# Learning a binding site one mutation at a time: a nanobody against lumazine synthase

How does a small protein hold on to a surface that is part greasy, part charged? The target here is 6,7-dimethyl-8-ribityllumazine synthase, an enzyme of riboflavin biosynthesis. The site combines a helix, carrying the target's D20, A23, R24, V27 and D31, with a strand running from T36 to V42. Small hydrophobic patches at A23 and V27 lie among arginines and acids, so a binder must cover the greasy spots while giving the charged groups suitable company.

The binder is a nanobody, a single antibody domain that makes contact mainly through its loops, called CDRs. Residues are numbered sequentially along each chain shown. Every structure and every binding effect below is a computed estimate, and only experiments could confirm it.

Target sequence: MTDTPHIMVVDARVHEDIADELARGAVAELDRAGATHIRYGVPGCLELPAAIMYAIRSMDFFTARKRFDGYVALGCVIRGETTRYETICAESARGLQDLALRYSLAVGNGILTVENREQAWARANVGSVNMGGRAARACLDMIDLKRKFRLYPR

Starting nanobody sequence: QVQLQESGGGLVQAGGSLRLSCAASGRISSSSGMGWFRQAPGKEREFVAAISWDGSYTKYVDSVKGRFTISRDNSKNTVYLEMNSLKPEDTAVYYCGAGSMIFYRGSWRLSPLYWGQGTQVTVSS

The predicted pose of the binder on its target:
Amino acid sequence: MTDTPHIMVVDARVHEDIADELARGAVAELDRAGATHIRYGVPGCLELPAAIMYAIRSMDFFTARKRFDGYVALGCVIRGETTRYETICAESARGLQDLALRYSLAVGNGILTVENREQAWARANVGSVNMGGRAARACLDMIDLKRKFRLYPR
Amino acid sequence: QVQLQESGGGLVQAGGSLRLSCAASGRISSSSGMGWFRQAPGKEREFVAAISWDGSYTKYVDSVKGRFTISRDNSKNTVYLEMNSLKPEDTAVYYCGAGSMIFYRGSWRLSPLYWGQGTQVTVSS
């Protein structure tokens, strides 16, 4: 069974309206590709890597649950919202990269790191930059690459 | 793109019944839920009912429990809302929403990503 990818979509809920627009783009791209998905919310971007790790550990125990072939992480960090903007941006990205490399995961990163809400909306907007859709496309492309190397759903 | 078209609204006397339909066009196979929201004049849009794509999860707002029933016909990409024992306070524009079911803070909820144009339901006293 190699033709229908199953994707974990996890989005940080701090800025729910931005998160929803990112998800709209991501889900639309997954729908076009014939992929299926399950969505999980987490409080903030620092929780995104942990949520993905939970899914990985759950799959290690052989359940009736369908395995995820790829992961899409969505969220938004706006400068000035906390005094720790650089830390949240760096640690969320490092966590996702660590998981992708350590576990050979197909990960699409749709975390917006912006100066203000206007920039966030411009990047999330499905009719313009559509960063959620681009993250989903990246995830799907990495799944294709894993399959070319015969790294089936792991 | 998913496009949603509601139908079945109208004028009915209190105690009466209506059946709303929402037909979806476009690809919705990876969408995990559809549902209904309503907006009374001067109020914000409120959740009414939702159903998952496989029918295994349904949820209703407390004010309609026991009176409204949501159902889904996946072969027609259509969701229905059977509204019985209607009250004047049910008067609103009813909107169909489609999107992902999201698990957050211990529960699943419908996160609408697409909306219909709405259908008016008016319940006279």
């Amino acid at each position: 069974m190699t033709d229908t990818p199953h994707i974990m979509v996890v989005d940080a809920r701090v800025h729910e309206d931005i998160a929803d627009e990112l998800a709209r783009g991501a889900v639309a791209e997954l729908d076009r590709a014939g992929a299926t998905h399950i969505r999980y919310g987490v409080p903030g971007c620092l929780e995104l890597p942990a949520a993905i790790m939970y899914a990985i550990r759950s799959m290690d125990f052989f359940t009736a649950r369908k395995r995820f072939d790829g992961y899409v992480a969505l969220g938004c960090v706006i400068r000035g919202e906390t005094t720790r903007y650089e830390t949240i941006c760096a640690e969320s990205a490092r966590g996702l990269q660590d998981l992708a490399l350590r576990y050979s995961l197909a990960v699409g990163n749709g975390i917006l790191t912006v100066e203000n809400r206007e920039q966030a909306w411009a990047r999330a907007n499905v009719g313009s930059v559509n960063m959620g859709g681009r993250a989903a496309r990246a995830c799907l492309d990495m799944i294709d690459l894993k399959r070319k190397f015969r790294l089936y759903p792991r | 793109q998913v496009q949603l078209q509601e139908s079945g609204g109208g004028l009915v006397q209190a105690g009466g019944s209506l059946r709303l339909s929402c037909a979806a066009s476009g690809r919705i196979s990876s969408s995990s839920g559809m549902g209904w929201f309503r907006q009374a004049p001067g109020k914000e849009r409120e959740f009414v009912a939702a159903i998952s794509w496989d029918g295994s999860y349904t949820k209703y707002v407390d004010s309609v429990k026991g009176r409204f029933t949501i159902s889904r016909d996946n072969s027609k990409n259509t969701v229905y809302l059977e509204m019985n024992s209607l009250k004047p306070e049910d008067t609103a524009v009813y909107y169909c929403g489609a999107g992902s079911m999201i698990f957050y803070r211990g529960s699943w909820r419908l996160s609408p990503l697409y909306w219909g144009q709405g259908t008016q339901v008016t319940v006279s006293s």

In the starting model, CDR3 does most of the work. Binder F103 pairs backbone to backbone with the target's R39 and G41, Y104 lies across R13, G41, V42 and P43, and L113 reaches R24 and V27 on the helix. From CDR1, R27 reaches the backbone of D31. Each mutant below is compared with the current lead, which changes only when a mutant outranks it.

## 1. S30E

Binder S30 sits in CDR1, near the target's T36. What happens when this small polar residue becomes a longer, negatively charged glutamate?

Result: S30E is computed to be neutral, and the starting design remains the current lead. S30 only grazes the target's T36, and E30 settles on no lasting partner at all. The likely reason is that the new charge finds nothing to pair with, while little was there to lose.

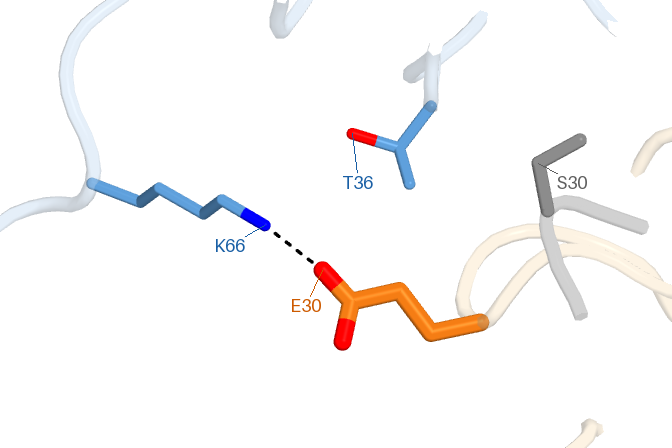
S30E with the target's T36 and K66: the old side chain is gray, the new one orange and the target's residues blue, with the old binder laid onto the new pose. In every panel, a dashed line is a polar contact in that particular model; the text follows the consensus of the predictions, so the two can differ.

## 2. R27H

Binder R27, also in CDR1, lies near the end of the target's helix. Can the shorter, more weakly basic histidine take its place?

Result: the predicted effect of R27H is close to nil, so the lead stays as it was. The side chain of R27 hydrogen-bonds to the backbone of the target's D31. H27 gives up that bond but still rests against D31, and binder W108 gains contact with the target's Y40. One modest contact seems to stand in for another.

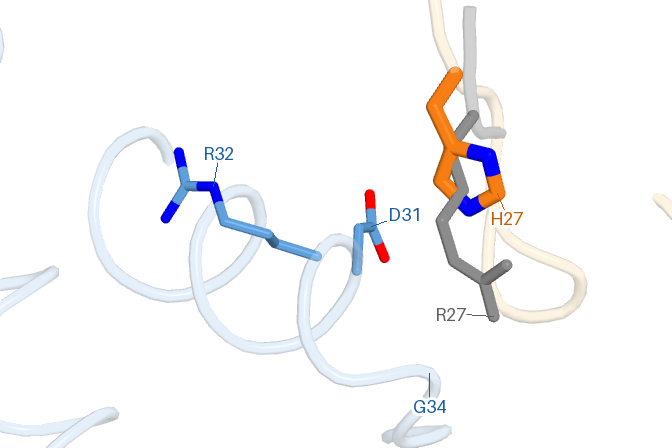
R27H beside the target's D31, R32 and G34.

## 3. L113F

Binder L113 is in CDR3, facing the target's helix. Would a flat aromatic ring serve better here than leucine's branched chain?

Result: L113F is favored by the calculation and becomes the current lead. L113 touches the target's R24 and V27; F113 keeps both and adds A23 and R39. In the same model, binder R109 no longer crowds the target's R13, which carries the same charge. The larger aromatic surface probably covers more of this mixed patch.

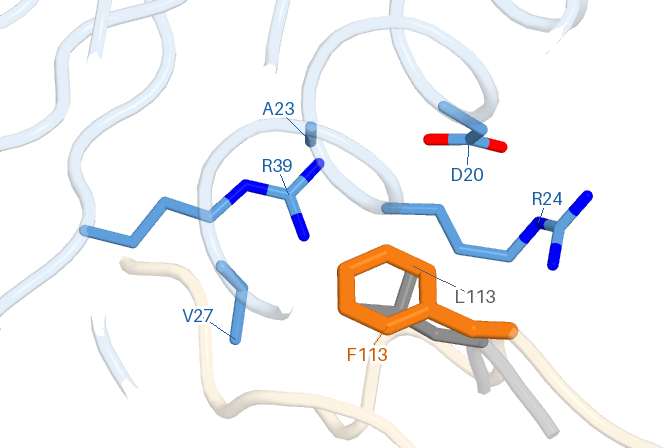
L113F among the target's D20, A23, R24, V27 and R39.

## 4. S100T

Binder S100 lies in CDR3 and faces the strand. Threonine keeps the hydroxyl and adds a methyl group. Does that extra carbon matter?

Result: S100T is neither superior nor inferior by the score, and the lead is unchanged. S100 hydrogen-bonds to the target's R39; T100 keeps that bond and also meets V27. The added methyl contact is perhaps too small to shift the estimate.

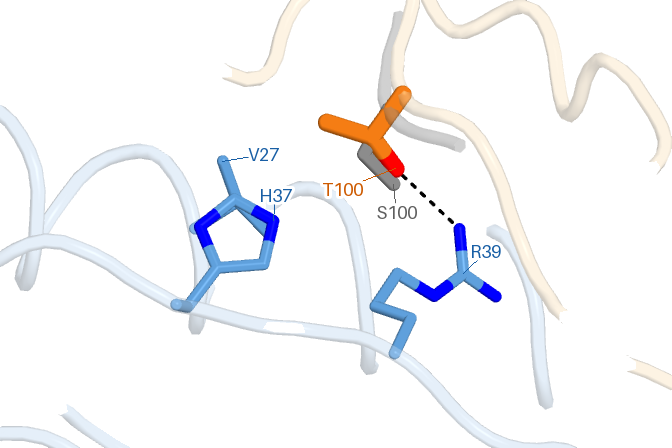
S100T near the target's V27, H37 and R39.

## 5. F113W

If phenylalanine suits position 113, does tryptophan, with its bigger ring system and its polar NH, suit it more?

Result: F113W is computed to be about equal to F113, so the lead keeps its phenylalanine. The W113 side chain gains a hydrogen bond to the backbone of the target's D20 and touches D20, A23, R24 and V27, but it leaves R39. Elsewhere, binder S31 loses its hydrogen bond to the backbone of H37, and S111 loses its bond to R39. The gains at the helix may simply be paid for by those losses.

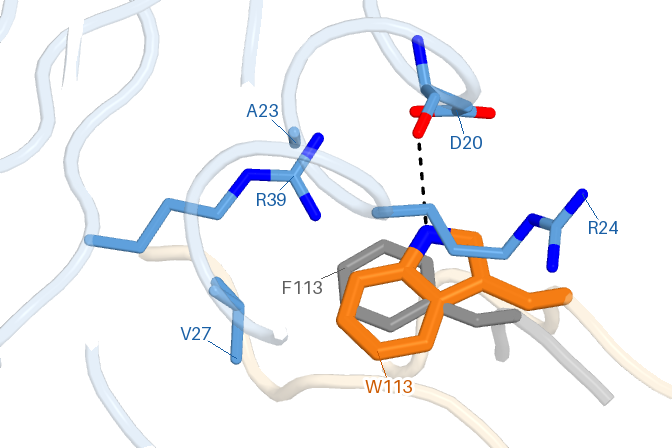
F113W with the target's D20, A23, R24, V27 and R39.

## 6. F113V

What if position 113 shrinks instead, to the compact aliphatic valine?

Result: F113V is disfavored by the calculation, and the lead stands. Where F113 spans the target's A23, R24, V27 and R39, V113 meets only R24. Binder S100 picks up a contact with R39, which does not make up the difference. Valine is probably too small to cover the patch.

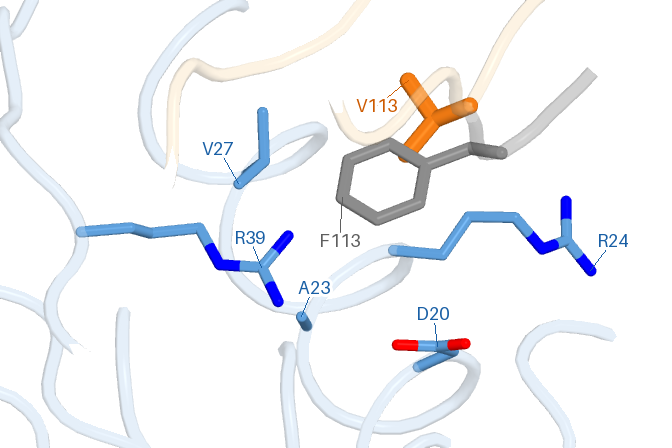
F113V with the target's D20, A23, R24, V27 and R39.

## 7. S29G + F103V

This mutant carries two mutations. S29G removes a small side chain from CDR1, and F103V trims an aromatic ring in the middle of CDR3. Does the interface tolerate both?

Result: the predicted effect of the pair is negligible, and the lead does not change. S29 makes only marginal contact with the target's D31, as does G29. V103 retains everything listed for F103: the backbone pairing with R39 and G41, and contact with Y40. Binder Y104 loses touch with P43. Because position 103 pairs through its backbone, its side chain may be less critical, though the two mutations are not tested apart.

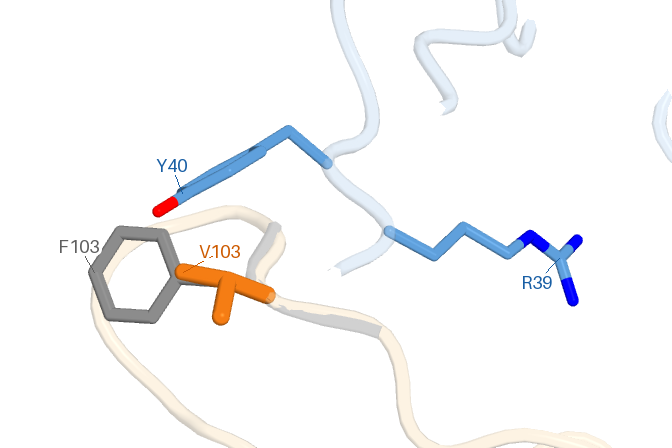
F103V against the target's R39 and Y40.

## 8. S32Y

Binder S32, in CDR1, has no lasting partner on the target. Could a tyrosine, both aromatic and polar, find one?

Result: S32Y is superior by the score and becomes the current lead, now carrying Y32 and F113. Y32 lies against the target's V27 and hydrogen-bonds to D31. Tyrosine's size and mixed character plausibly explain the gain, since it offers a ring to a hydrophobic residue and a polar group to an acid.

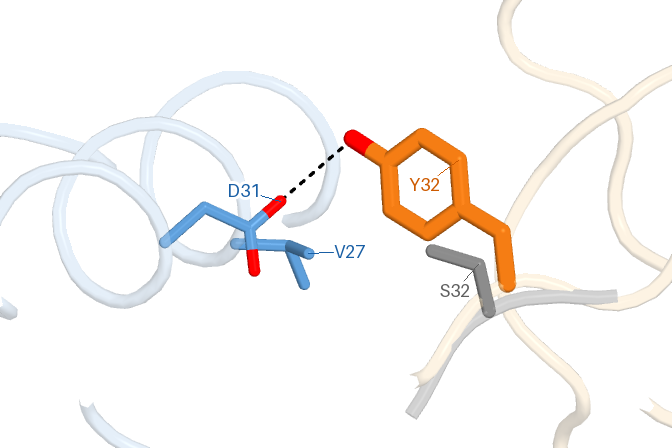
S32Y with the target's V27 and D31.

## 9. S100D + Y104K

Two CDR3 positions change together here. S100D brings in a negative charge, and Y104K replaces an aromatic ring with a flexible, positively charged chain. How does the site respond?

Result: the pair is strongly disfavored by the calculation, so the lead remains. S100 had hydrogen-bonded to the target's R39, and Y104 had covered R13, G41, V42 and P43. Neither D100 nor K104 can be placed reliably in the model, so the contacts cannot show what fails. Repulsion between K104 and the target's R13 is one possible cause, but the mutations are not separated.

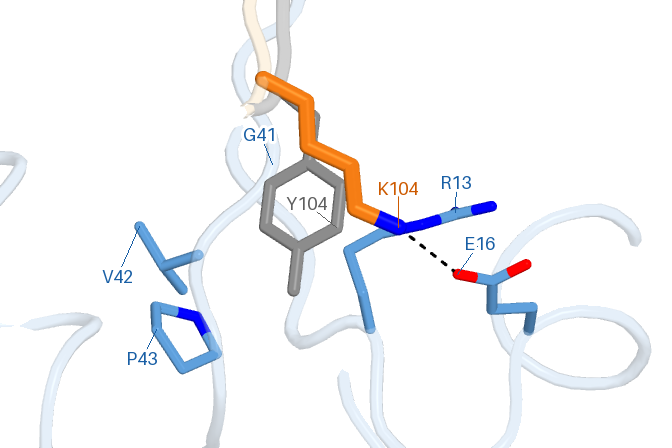
Y104K near the target's R13, E16, G41, V42 and P43.

## 10. F113Q

Back to position 113: can glutamine, polar and not aromatic, replace the phenylalanine?

Result: F113Q is computed to be on a par with the lead, which stays in place. In this lead F113 touches the target's A23, R24 and V27. Q113 gives up A23, keeps the other two, and its side chain hydrogen-bonds to the backbone of R24. Binder Y32 also gains contact with H37. The new polar bond may compensate for the lost aromatic surface.

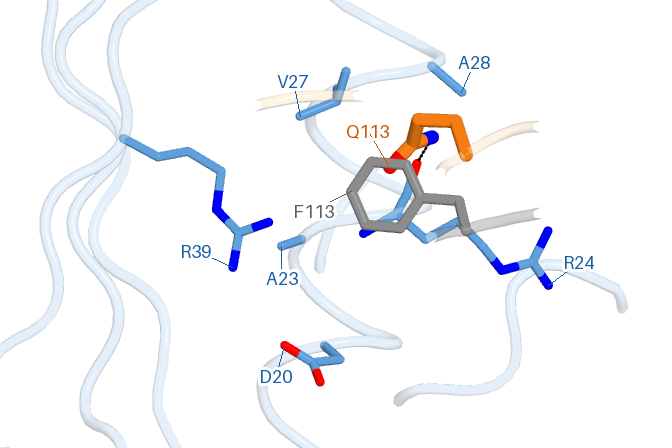
F113Q with the target's D20, A23, R24, V27, A28 and R39.

## 11. I102V + F113Y

Two mutations again, both in CDR3. I102V shortens a hydrophobic side chain facing the strand, while F113Y adds a hydroxyl to the ring facing the helix. Is the combination worth having?

Result: the predicted effect is positive, and this mutant becomes the current lead, carrying Y32, V102 and Y113. I102 touches the target's R13, R39, Y40 and G41, whereas V102 keeps only R39 and Y40. Y113 gives up A23, stays on R24 and V27, and gains a hydrogen bond with R39. Binder S100 moves its hydrogen bond from R39 to H37 while resting against R39. The added hydroxyl at 113 is a plausible contributor, but the shares of the two mutations remain unknown.

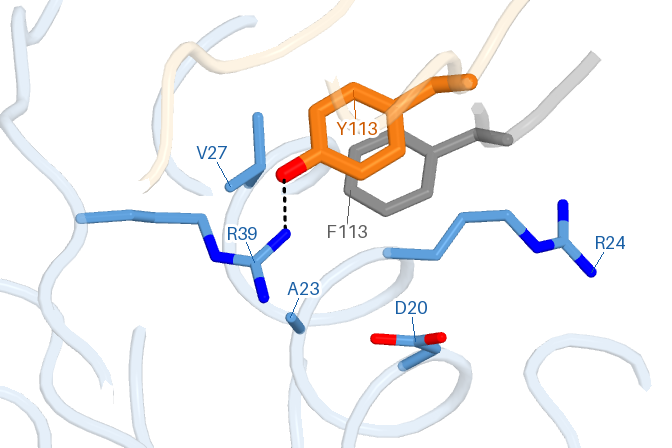
F113Y among the target's D20, A23, R24, V27 and R39.

## 12. S31R + S100T

S31R puts a long, positively charged side chain into CDR1, next to Y32. S100T returns, this time in its company. Does the current lead accept them?

Result: the pair is computed to be highly unfavorable, and the lead is retained. The S31 side chain hydrogen-bonds to the backbone of the target's H37 and touches that residue; R31 meets only T36. T100 leaves H37 for V27 and a bond with R39. Binder S111 gains a hydrogen bond to D20, but Y32 loses its contacts with V27 and D31. The bulk of arginine may disturb CDR1, although the pair leaves this unproven.

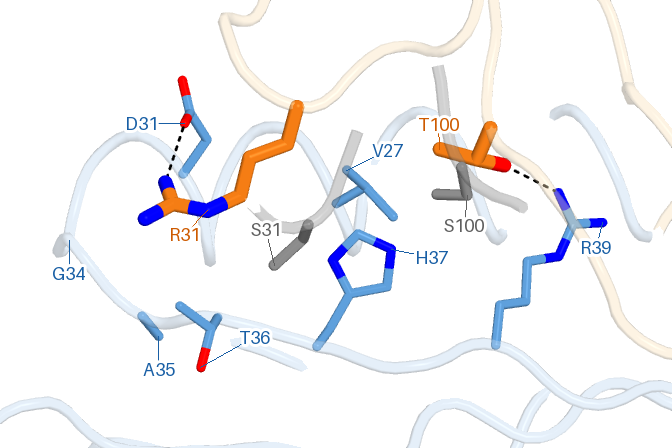
S31R and S100T with the target's V27, D31, G34, A35, T36, H37 and R39.

## 13. Y104E

Position 104 lies close to the target's R13. Is a negative charge as good there as an aromatic ring?

Result: Y104E makes no clear difference by the score, and the lead keeps Y104. The tyrosine spreads over the target's R13, G41, V42 and P43. E104 forms a salt bridge with R13 and still touches G41, but it leaves V42 and P43. Binder R109 also comes near R13 and R39, all three positively charged. Charge attraction probably makes up for the lost surface.

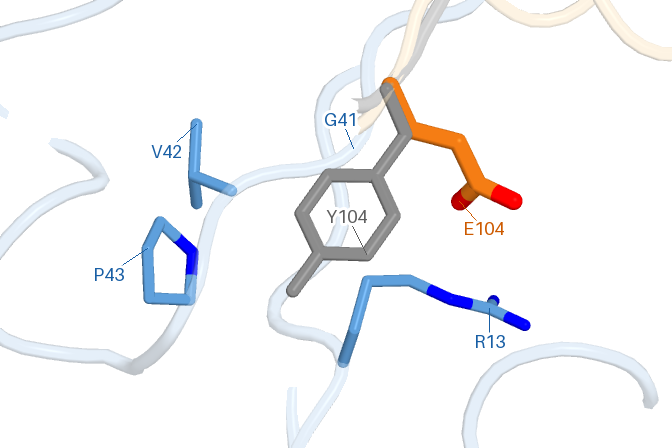
Y104E with the target's R13, G41, V42 and P43.

## 14. S29G + S30D

Two neighbors in CDR1 change at once: S29G removes a side chain, and S30D adds a short acidic one. Can this edge of the interface absorb both?

Result: the double mutant is disfavored by the calculation, and the lead holds. Before the change, S29 and S30 only skim the target's D31 and T36. Afterwards, neither G29 nor D30 has a lasting partner. So little contact is lost that it does not explain the result, and the pair cannot say which mutation is responsible.

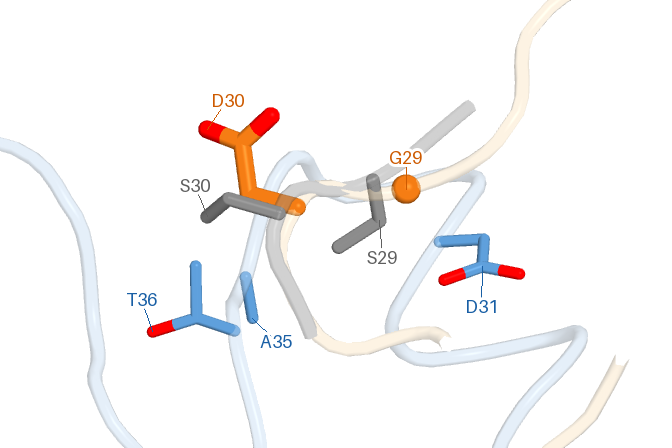
S29G and S30D near the target's D31, A35 and T36.

## 15. Y104W + S111N

Y104W enlarges an aromatic residue in CDR3, and S111N swaps one small polar residue for a somewhat longer one. Do these conservative changes add anything?

Result: the predicted effect is flat, so the lead is kept. W104 touches the same target residues as Y104, namely R13, G41, V42 and P43, and N111 preserves the hydrogen bond that S111 makes with R39. Similar chemistry seems to give a similar estimate.

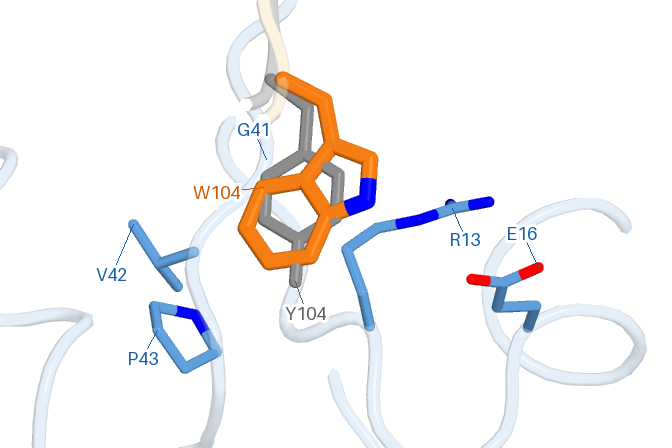
Y104W beside the target's R13, E16, G41, V42 and P43.

## 16. S100T + Y113L

S100T appears once more, now with Y113L, which puts leucine back at the position facing the helix. Does leucine suit the present lead?

Result: the pair is inferior by the score, and the lead stands. T100 matches S100, with a hydrogen bond to the target's H37 and contact with R39. L113 still touches R24 and V27 but has no hydrogen bond with R39, and binder R109 again sits near the like-charged R13. Losing the polar end of tyrosine is a likely factor, though the mutations come together.

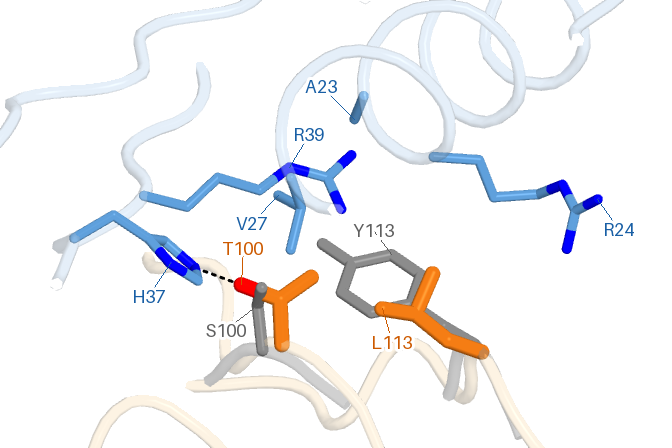
Y113L and S100T with the target's A23, R24, V27, H37 and R39.

## 17. W108Y

Binder W108 is a large CDR3 residue beside the strand. How much does the design depend on it?

Result: W108Y is computed to be roughly neutral, and the lead retains its tryptophan. W108 lies against the target's I38 and Y40, while Y108 has no lasting partner, and R109 moves close to R13. The tryptophan's contacts apparently contribute little to the predicted binding.

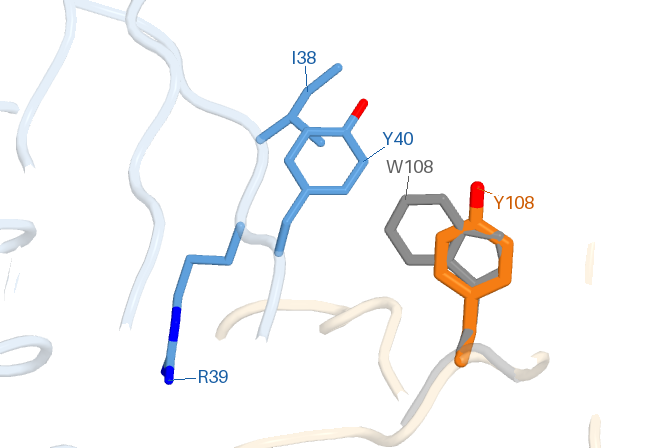
W108Y near the target's I38, R39 and Y40.

## 18. V102T + Y113L

V102T makes a hydrophobic CDR3 position more polar, and Y113L again replaces tyrosine with leucine. What does the site make of this combination?

Result: the pair is strongly disfavored by the calculation, and the lead is unchanged. T102 keeps V102's contacts with the target's R39 and Y40 and adds a hydrogen bond with R39. L113, however, leaves R24, V27 and its bond with R39 for D31. Other binder residues gain contacts: S100 with H37, M101 through a backbone bond with R39, and Y114 through a bond with D31. Yet S31 loses contact with H37, and Y32 with V27 and D31. Greasy leucine beside an acid is probably a poor match, but the blame cannot be divided.

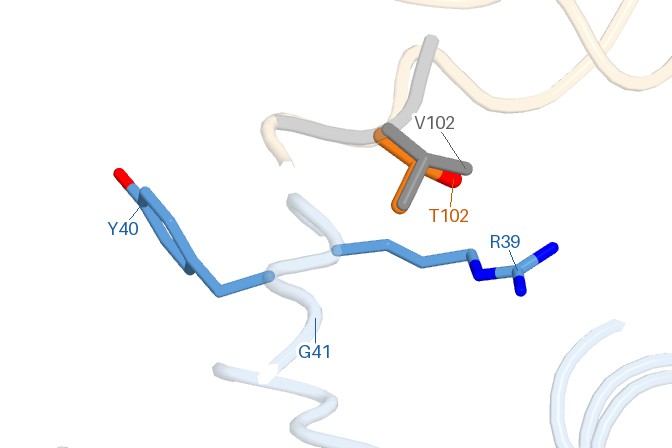
V102T with the target's R39, Y40 and G41.

## The best design

The best design overall is the mutant from trial 11, which differs from the start by S32Y, I102V and L113Y. It is computed to be far superior to the starting design, and its interface is modelled with confidence.

Final nanobody sequence: QVQLQESGGGLVQAGGSLRLSCAASGRISSSYGMGWFRQAPGKEREFVAAISWDGSYTKYVDSVKGRFTISRDNSKNTVYLEMNSLKPEDTAVYYCGAGSMVFYRGSWRLSPYYWGQGTQVTVSS

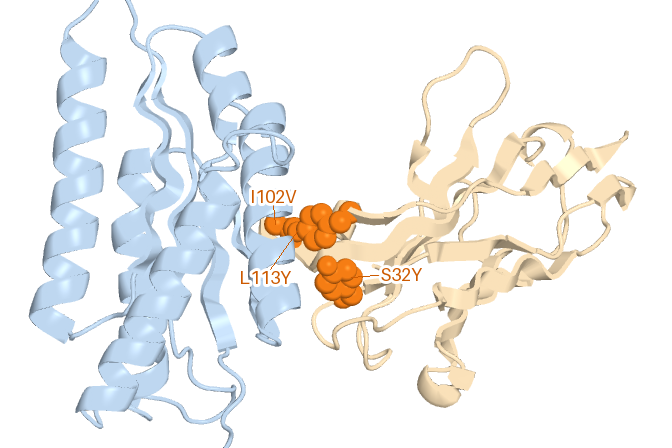
The whole final complex, with the target in pale blue, the binder in pale orange and the side chains that differ from the start as orange spheres.

## What this target wants from a binder

The predictions favor a binder that meets both the helix and the strand. Facing the helix, position 113 wants a side chain broad enough to cover R24 and V27, ideally with a polar group for R39. Tyrosine is in the best design, and phenylalanine beats leucine. Tryptophan and glutamine merely equal phenylalanine, so aromaticity is not essential. Valine is disfavored there, and leucine also does poorly in both later pairs. Position 32 favors tyrosine over serine, joining V27 and D31.

Along the strand, position 103 supplies backbone pairing with R39 and G41 and appears to tolerate valine. Position 102 holds a compact hydrophobic residue in the best design, but its own share is unresolved. Position 104 accepts an aromatic ring or a glutamate near R13; lysine is best avoided, with the caution that it was tried only alongside S100D. At position 100, serine and threonine look interchangeable when swapped alone.

Some places need restraint. A small serine at position 31 fits well beside H37, and arginine there is a risk, though seen only in a pair. Positions 27, 30 and 108 each tolerate a single substitution, so they offer less leverage, and S29G with S30D warns against assuming that the edge of CDR1 is free to change. Above all, the predictions favor matching size and polarity together: cover the small hydrophobic patches, give the arginines and acids suitable partners, and avoid adding positive charge near R13.